# Side-chain replacements in a nanobody against a DUF4258 protein

A tryptophan on a β-strand, with aliphatic side chains nearby and charged helices alongside, marked the site addressed on a DUF4258 domain-containing protein from unclassified Candidatus Omnitrophota. Nothing was measured experimentally; all structures and binding effects were computed.

Target sequence: MVLKFEPWGDDPIFEWDEHNQEKIWIHGIRDFEAEECFENKHFVVPHPKAKSQPEKYRDRFIVRGITEGGRKLLVVVQHKAGTTVRVITAWEE

Starting nanobody: QVQLVESGGGLVQAGGSLRLSCAASGFIDDLDDVAWYRQAPGKEREWVAAISEDGLFTKYADSVKGRFTISRDNAKNTVYLQMNSLKPEDTAVYYCYVYQGSKYWGQGTQVTVSA

Predicted starting complex, target first:
């Protein structure tokens, strides 16, 4: 189900640390590319495991978007407090 | 304390199948995104396949696409590589890899495919 309103609002604040930056870099994706998906054409769905494993996935979402360079990404995020999101992983389609 | 252990390698004839396992121990959390790599004698280590922590995303090197299937069982903290239609060029030591605070490699398991 594509969400009409994103839980983090129009201007998310991204939580980055060495762990998630290195994780997506192994997939060849920079942190700014993941952020671009939120500003460019995209859509958001709840994580498919949110109902079956709510302790882990209820606040996770999949963002399907496009970077400024035209790369199509699947970005898994966790909604933190307020407008803050944490990128869990990112994959190029 | 934290380790990855590959198993399931062996000798098989071309056209045969093997299933590799990568079992994790000592990790506090579920095993993160996992990749399989392989290294043939005299060659550089090459990426083979990867699976996301949640199991929703997989990706394969072109040389193995359609023949290999990566999967995971998070209850057992184990990742699998099902290798079908094996070819002599698949002969290599296979390693699993995860980035989980640090870079972790398994010890490797030998796969040998005879003509």

Numbering runs sequentially along each chain. Replaced residues always belong to the binder. Each step was compared with the baseline, the best design up to that point.

## Ala50→Ile/Phe57→Glu

In CDR2, Ala50 rested on target Trp91, and Phe57 lay against target Ile62, Leu74, Val76 and Trp91. The pair was predicted to be detrimental to binding. No reliable pose emerged, but a carboxylate would plausibly suit this nonpolar patch poorly.

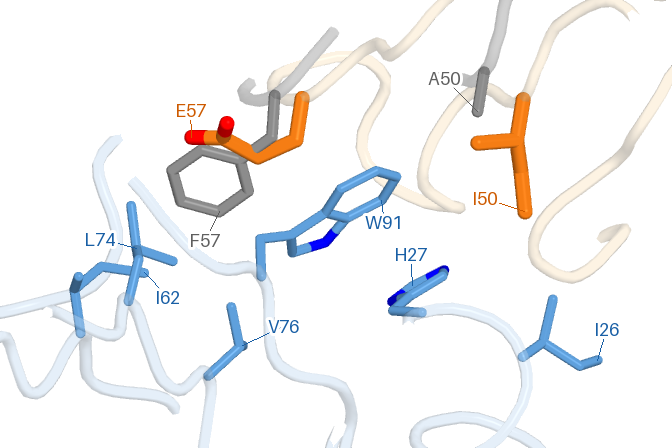
Ala50→Ile/Phe57→Glu near target Ile62, Leu74, Val76 and Trp91, with old side chains gray, new ones orange and target residues blue. Here and below, any dashes link polar atoms that lie close in one sampled model; a bond that most other predictions lack is treated as absent in the text.

## Ile51→Val/Leu56→Thr

In CDR2, Ile51 grazed target Trp91, while Leu56 covered target His47 and Pro48. Predicted binding strength shrank sharply, and the binder's placement became uncertain. Both replacements removed nonpolar surface, possibly weakening the loop's packing.

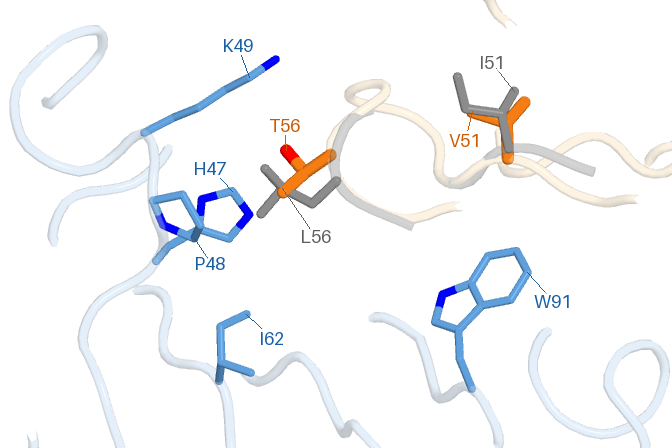
Ile51→Val/Leu56→Thr beside target His47, Pro48 and Trp91.

## Asp33→Pro/Ser52→Arg

Asp33 in CDR1 hydrogen-bonded to target His27 and Thr89 and lay against Lys23 and Trp91; Ser52 in CDR2 also touched that tryptophan. This variant was modelled to stick far less tightly and had no dependable pose. Proline cannot reproduce those hydrogen bonds, and arginine may have been too bulky.

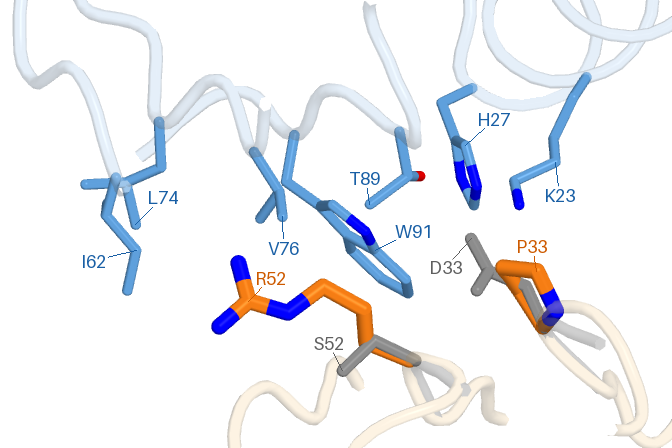
Asp33→Pro/Ser52→Arg overlaid on the baseline pose, with target Lys23, His27, Thr89 and Trp91.

## Asp54→Gly/Tyr97→Arg

Asp54 in CDR2 sat against target His47 and Tyr57, hydrogen-bonding to His47 and, through a backbone interaction, Lys49. Tyr97 in CDR3 rested on target Ile26. The replacements strongly destabilized the predicted complex, leaving its geometry unresolved. Losing either a polar anchor or an aromatic contact could have been responsible.

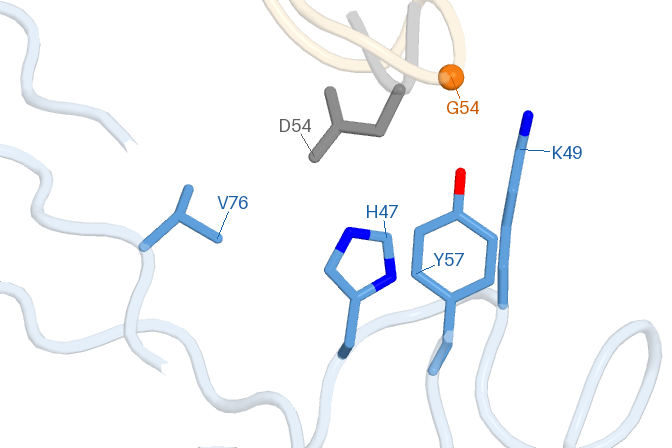
Asp54→Gly near target His47, Lys49 and Tyr57.

## Gly101→Arg/Lys103→Arg

In CDR3, Gly101 skimmed target His19, and Lys103 had no steady partner. The pair was predicted to benefit binding and became the baseline. Arg103 formed a salt bridge with target Glu22, and binder Asp33 gained packing on target His27, while Arg101 remained marginal. Arginine's reach toward the acidic side chain was a likely contributor, though it was not isolated.

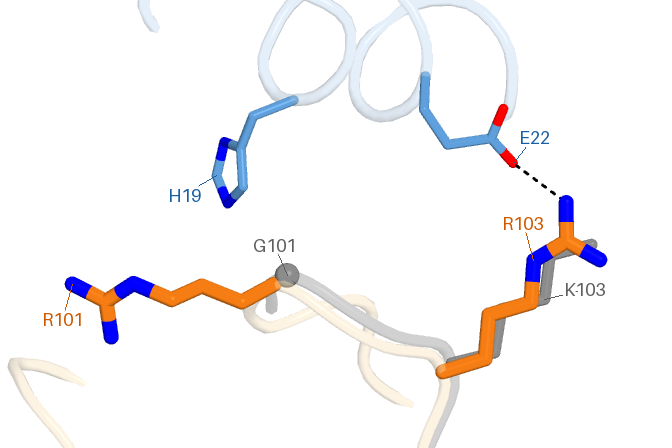
Gly101→Arg/Lys103→Arg beside target His19 and Glu22.

## Ser52→Thr/Tyr97→Leu

Ser52 contacted target Trp91, and Tyr97 contacted target Ile26. Computed binding strength fell steeply, and no pose could be trusted. Branching at position 52 may have crowded the tryptophan, or leucine may have substituted poorly for a flat ring.

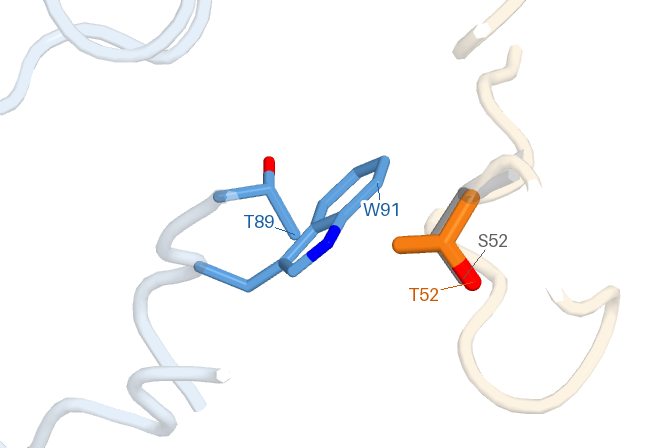
Ser52→Thr near target Thr89 and Trp91.

## Asp54→Glu/Arg101→Lys

Asp54 held the target's His47–Lys49 loop, whereas Arg101 only brushed target His19. Although both charges were preserved, the variant was expected to stick less tightly. Its placement was uncertain; glutamate's extra length may have misaligned the hydrogen bonding.

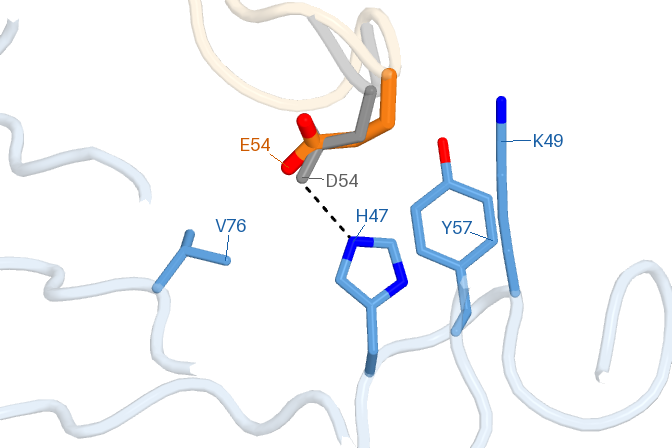
Asp54→Glu near target His47, Lys49 and Tyr57.

## Asp30→Ser/Ser52→Asp

Asp30 in CDR1 formed a salt bridge with target Lys56, and Ser52 adjoined target Trp91. The replacements destabilized the modelled complex, which lacked a reliable pose. Removing an ion pair and placing a charge against the indole ring were both plausible costs.

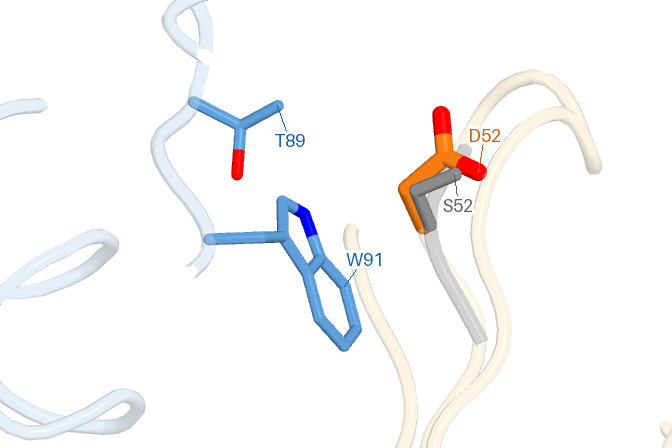
Ser52→Asp beside target Thr89 and Trp91.

## Tyr99→Thr/Arg103→Gly

In CDR3, Tyr99 spanned target His19, Glu22 and Ile26, and Arg103 paired with the same glutamate. The change was predicted to be roughly neutral and was not retained. Gly103 hardly reached Glu22, but Thr99 kept the Ile26 contact and gained a backbone hydrogen bond to His19, perhaps offsetting the lost salt bridge.

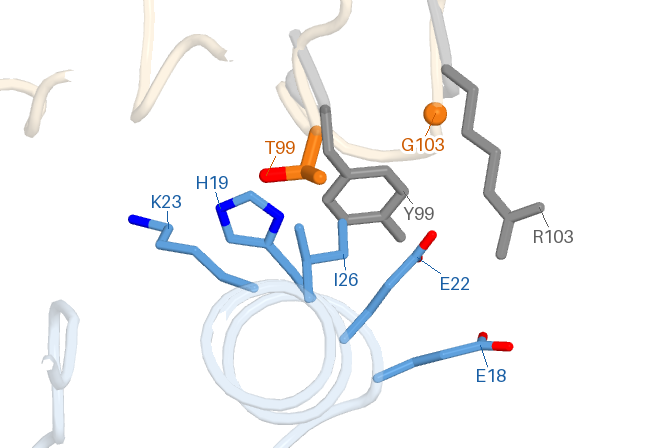
Tyr99→Thr/Arg103→Gly facing target His19, Glu22 and Ile26.

## Asp54→Tyr/Leu56→Gln

Asp54 bonded to target His47 and Lys49, and Leu56 covered target His47 and Pro48. Predicted binding strength dropped markedly, with no credible pose. A bulky ring at position 54 and a polar amide at 56 may each have fitted this target loop badly.

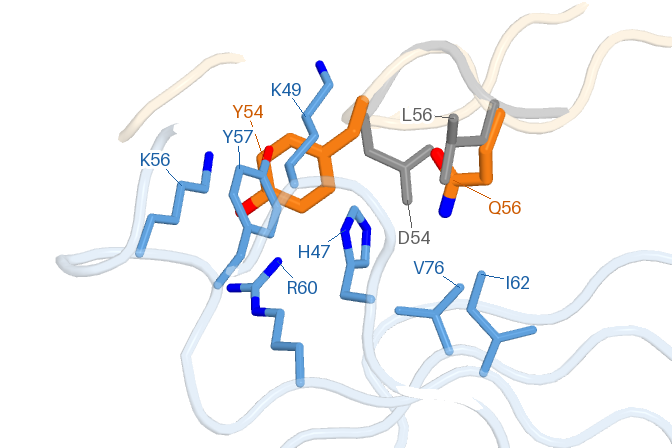
Asp54→Tyr/Leu56→Gln superimposed on the baseline pose, with target His47, Lys49 and Tyr57.

## Ser52→Pro/Tyr97→Phe

Ser52 lay on target Trp91 and Tyr97 on target Ile26. The variant was predicted to stick far more tightly and became the baseline. Pro52 and Phe97 kept the same partners; binder Arg103 gained packing on Ile26, while binder Phe57 lost contact with target Val76. Both replacements removed a hydroxyl beside a nonpolar group, and proline may also have stiffened CDR2, but their contributions were not separated.

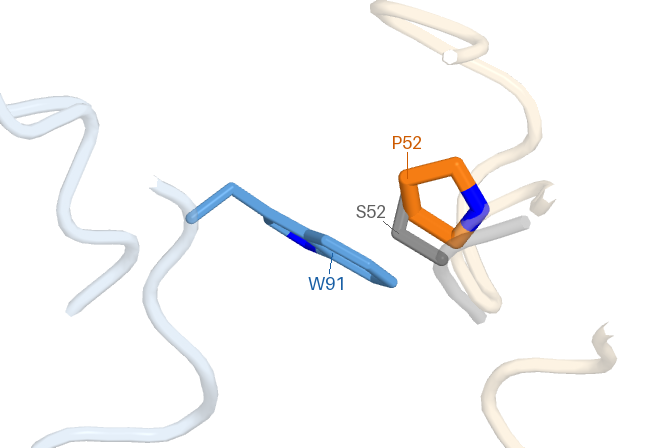
Ser52→Pro against target Trp91.

## Asp30→Glu/Tyr99→Leu

Asp30 paired with target Lys56, and Tyr99 now covered target His19, Glu22, Lys23 and Ile26. The replacements greatly destabilized the computed complex. Glu30 kept the salt bridge and packed against the lysine, while Leu99 lost only His19, which gained hydrogen bonds from binder Asp32 and the Gln100 position. These contacts did not explain so large a decline.

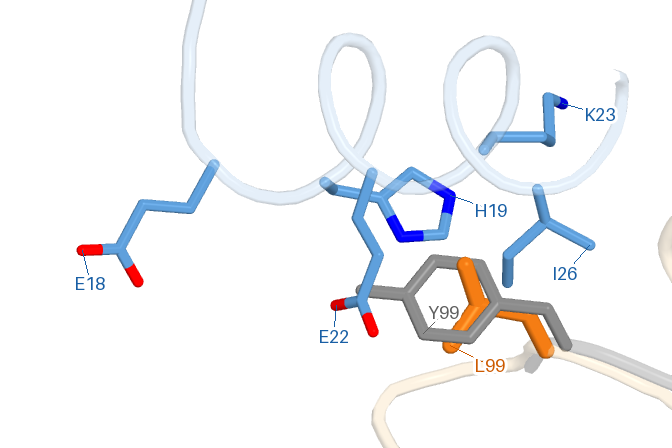
Tyr99→Leu facing target His19, Glu22, Lys23 and Ile26.

## Leu56→Ile/Arg101→Gly

Leu56 rested on target Pro48, and Arg101 grazed target His19. The pair was predicted to be about neutral, so the baseline stood. Both contacts persisted, consistent with isoleucine preserving the nonpolar surface and position 101 contributing little directly.

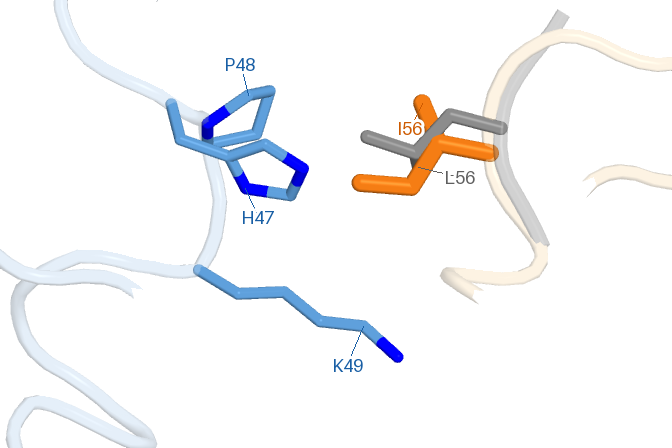
Leu56→Ile near target His47, Pro48 and Lys49.

## Asp32→Lys/Arg103→Tyr

Asp32 in CDR1 formed a salt bridge with target Lys23; Arg103 formed one with target Glu22 and leaned on Ile26. Modelled binding strength shrank greatly, and the pose became unreliable. Since Arg103 had been dispensable alongside Thr99, repulsion between Lys32 and target Lys23 was the likelier cause.

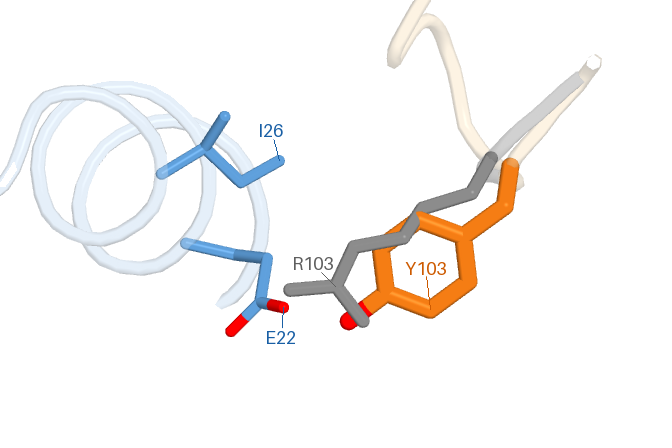
Arg103→Tyr overlaid on the baseline pose, beside target Glu22 and Ile26.

## Asp33→Gly/Phe57→Leu

Asp33 hydrogen-bonded to target Thr89 and touched Trp91, while Phe57 lay against target Arg64 and Leu74. The variant was expected to stick much less tightly and could not be placed reliably. Both replacements shed side-chain bulk, probably leaving the strand surface poorly covered.

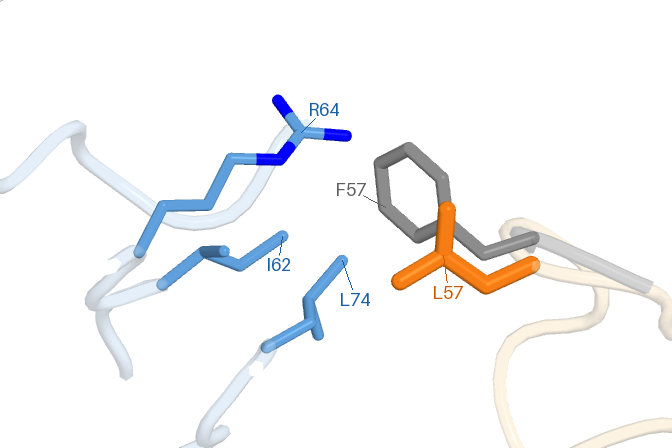
Phe57→Leu superimposed on the baseline pose, with target Ile62, Arg64 and Leu74.

## Pro52→Asp/Arg101→Gly

Pro52 lay against target Trp91, and Arg101 skimmed target His19. The replacements destabilized the predicted complex. Asp52 and Gly101 kept those partners, but binder Arg103 lost its packing on target Ile26. Binder Asp33 gained a hydrogen bond to target His27, and binder Glu53 a salt bridge to target Lys23, while the bond to target Tyr57 passed from Glu53 to Asp54. Because Gly101 had been tolerated earlier, replacing proline with a charge was the likelier cost.

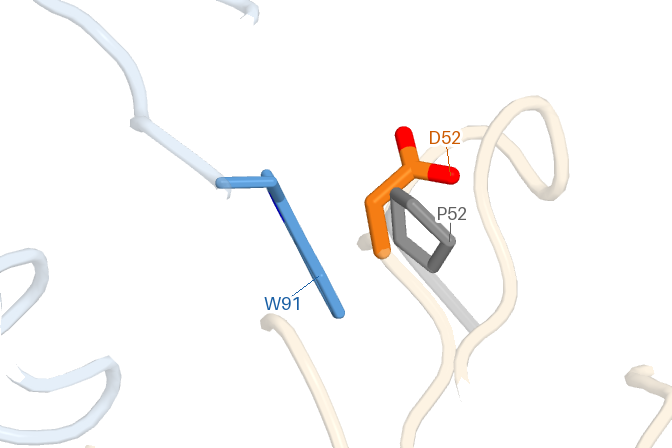
Pro52→Asp against target Trp91.

## Asp30→Ser/Pro52→Asp

Asp30 paired with target Lys56, and Pro52 contacted target Trp91. The combination was predicted to be detrimental. Asp52 still touched the tryptophan, and the polar rearrangements of the previous step recurred, but Ser30 scarcely reached Lys56 and binder Glu53 also lost its salt bridge there. Every variant containing Asp52 had fallen below its baseline, suggesting that a charge suited Trp91 poorly.

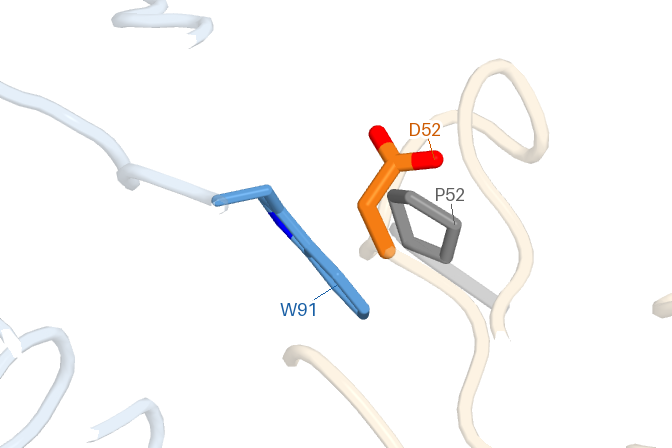
Pro52→Asp beside target Trp91.

## Val34→Thr/Leu56→Ile

Val34 in CDR1 had no steady target contact, and Leu56 rested on target Pro48. Predicted binding strength grew, and the variant became the baseline. Ile56 now also reached target Ile62, while Thr34 still had no steady partner. Binder Glu53 lost its bonds to target Tyr57 and Arg60, and binder Lys59 left target Trp91. Broader nonpolar packing may have helped, but Ile56 had been neutral alongside Gly101, so an indirect effect of Thr34 remained possible.

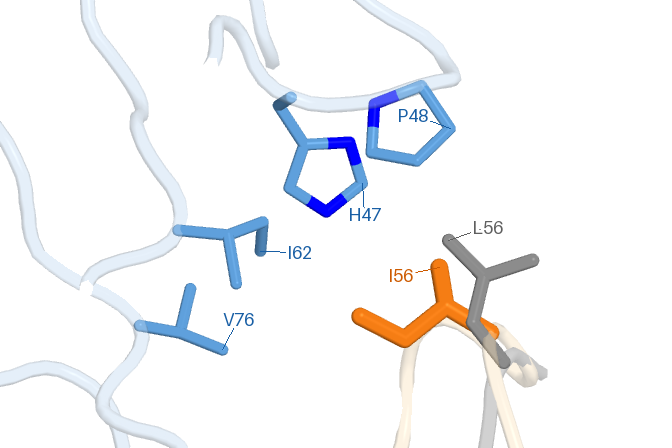
Leu56→Ile near target His47, Pro48, Ile62 and Val76.

## The resulting design

The best design carried Val34→Thr/Ser52→Pro/Leu56→Ile/Tyr97→Phe/Gly101→Arg/Lys103→Arg. It was predicted to bind far better than the starting nanobody, with a confidently modelled interface.

Final sequence: QVQLVESGGGLVQAGGSLRLSCAASGFIDDLDDTAWYRQAPGKEREWVAAIPEDGIFTKYADSVKGRFTISRDNAKNTVYLQMNSLKPEDTAVYYCFVYQRSRYWGQGTQVTVSA

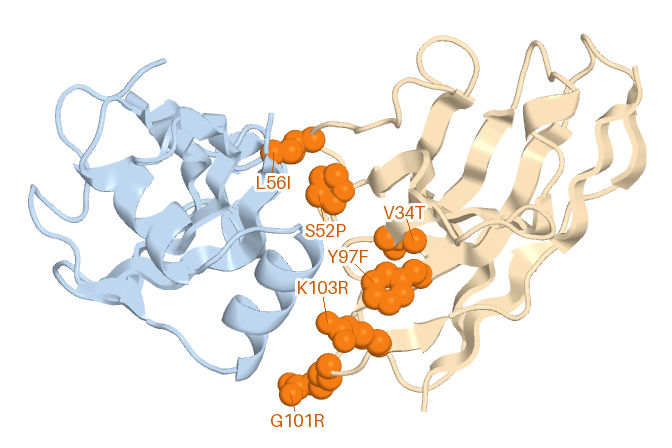
The final complex, with the target pale blue, the binder pale orange and side chains differing from the start as orange spheres.

## What the predictions favored

Because replacements came in pairs, the preferences of individual positions were inferred. On the target's strands, the predictions favored compact nonpolar binder residues, Ala50 and Pro52, against Trp91, with aromatic Phe57 covering Leu74 and Trp91. Aliphatic Ile56 suited target Pro48 and Ile62.

Around this core, the predictions favored acidic binder residues: Asp30 and Glu53 for target Lys56, Asp32 for target Lys23, Asp33 for target Thr89, and Asp54 for target His47 and Lys49. In CDR3, they favored Phe97 on target Ile26, Tyr99 along the same helix and Arg103 opposite target Glu22, although Thr99 with Gly103 was comparable. Position 101 tolerated glycine or arginine.

The predictions argued against charge or branching at binder position 52, polar residues at 56, loss of the aromatic ring at 57 or 97, a positive charge at 32, and replacement of Asp33 or Asp54, even with glutamate in the latter case.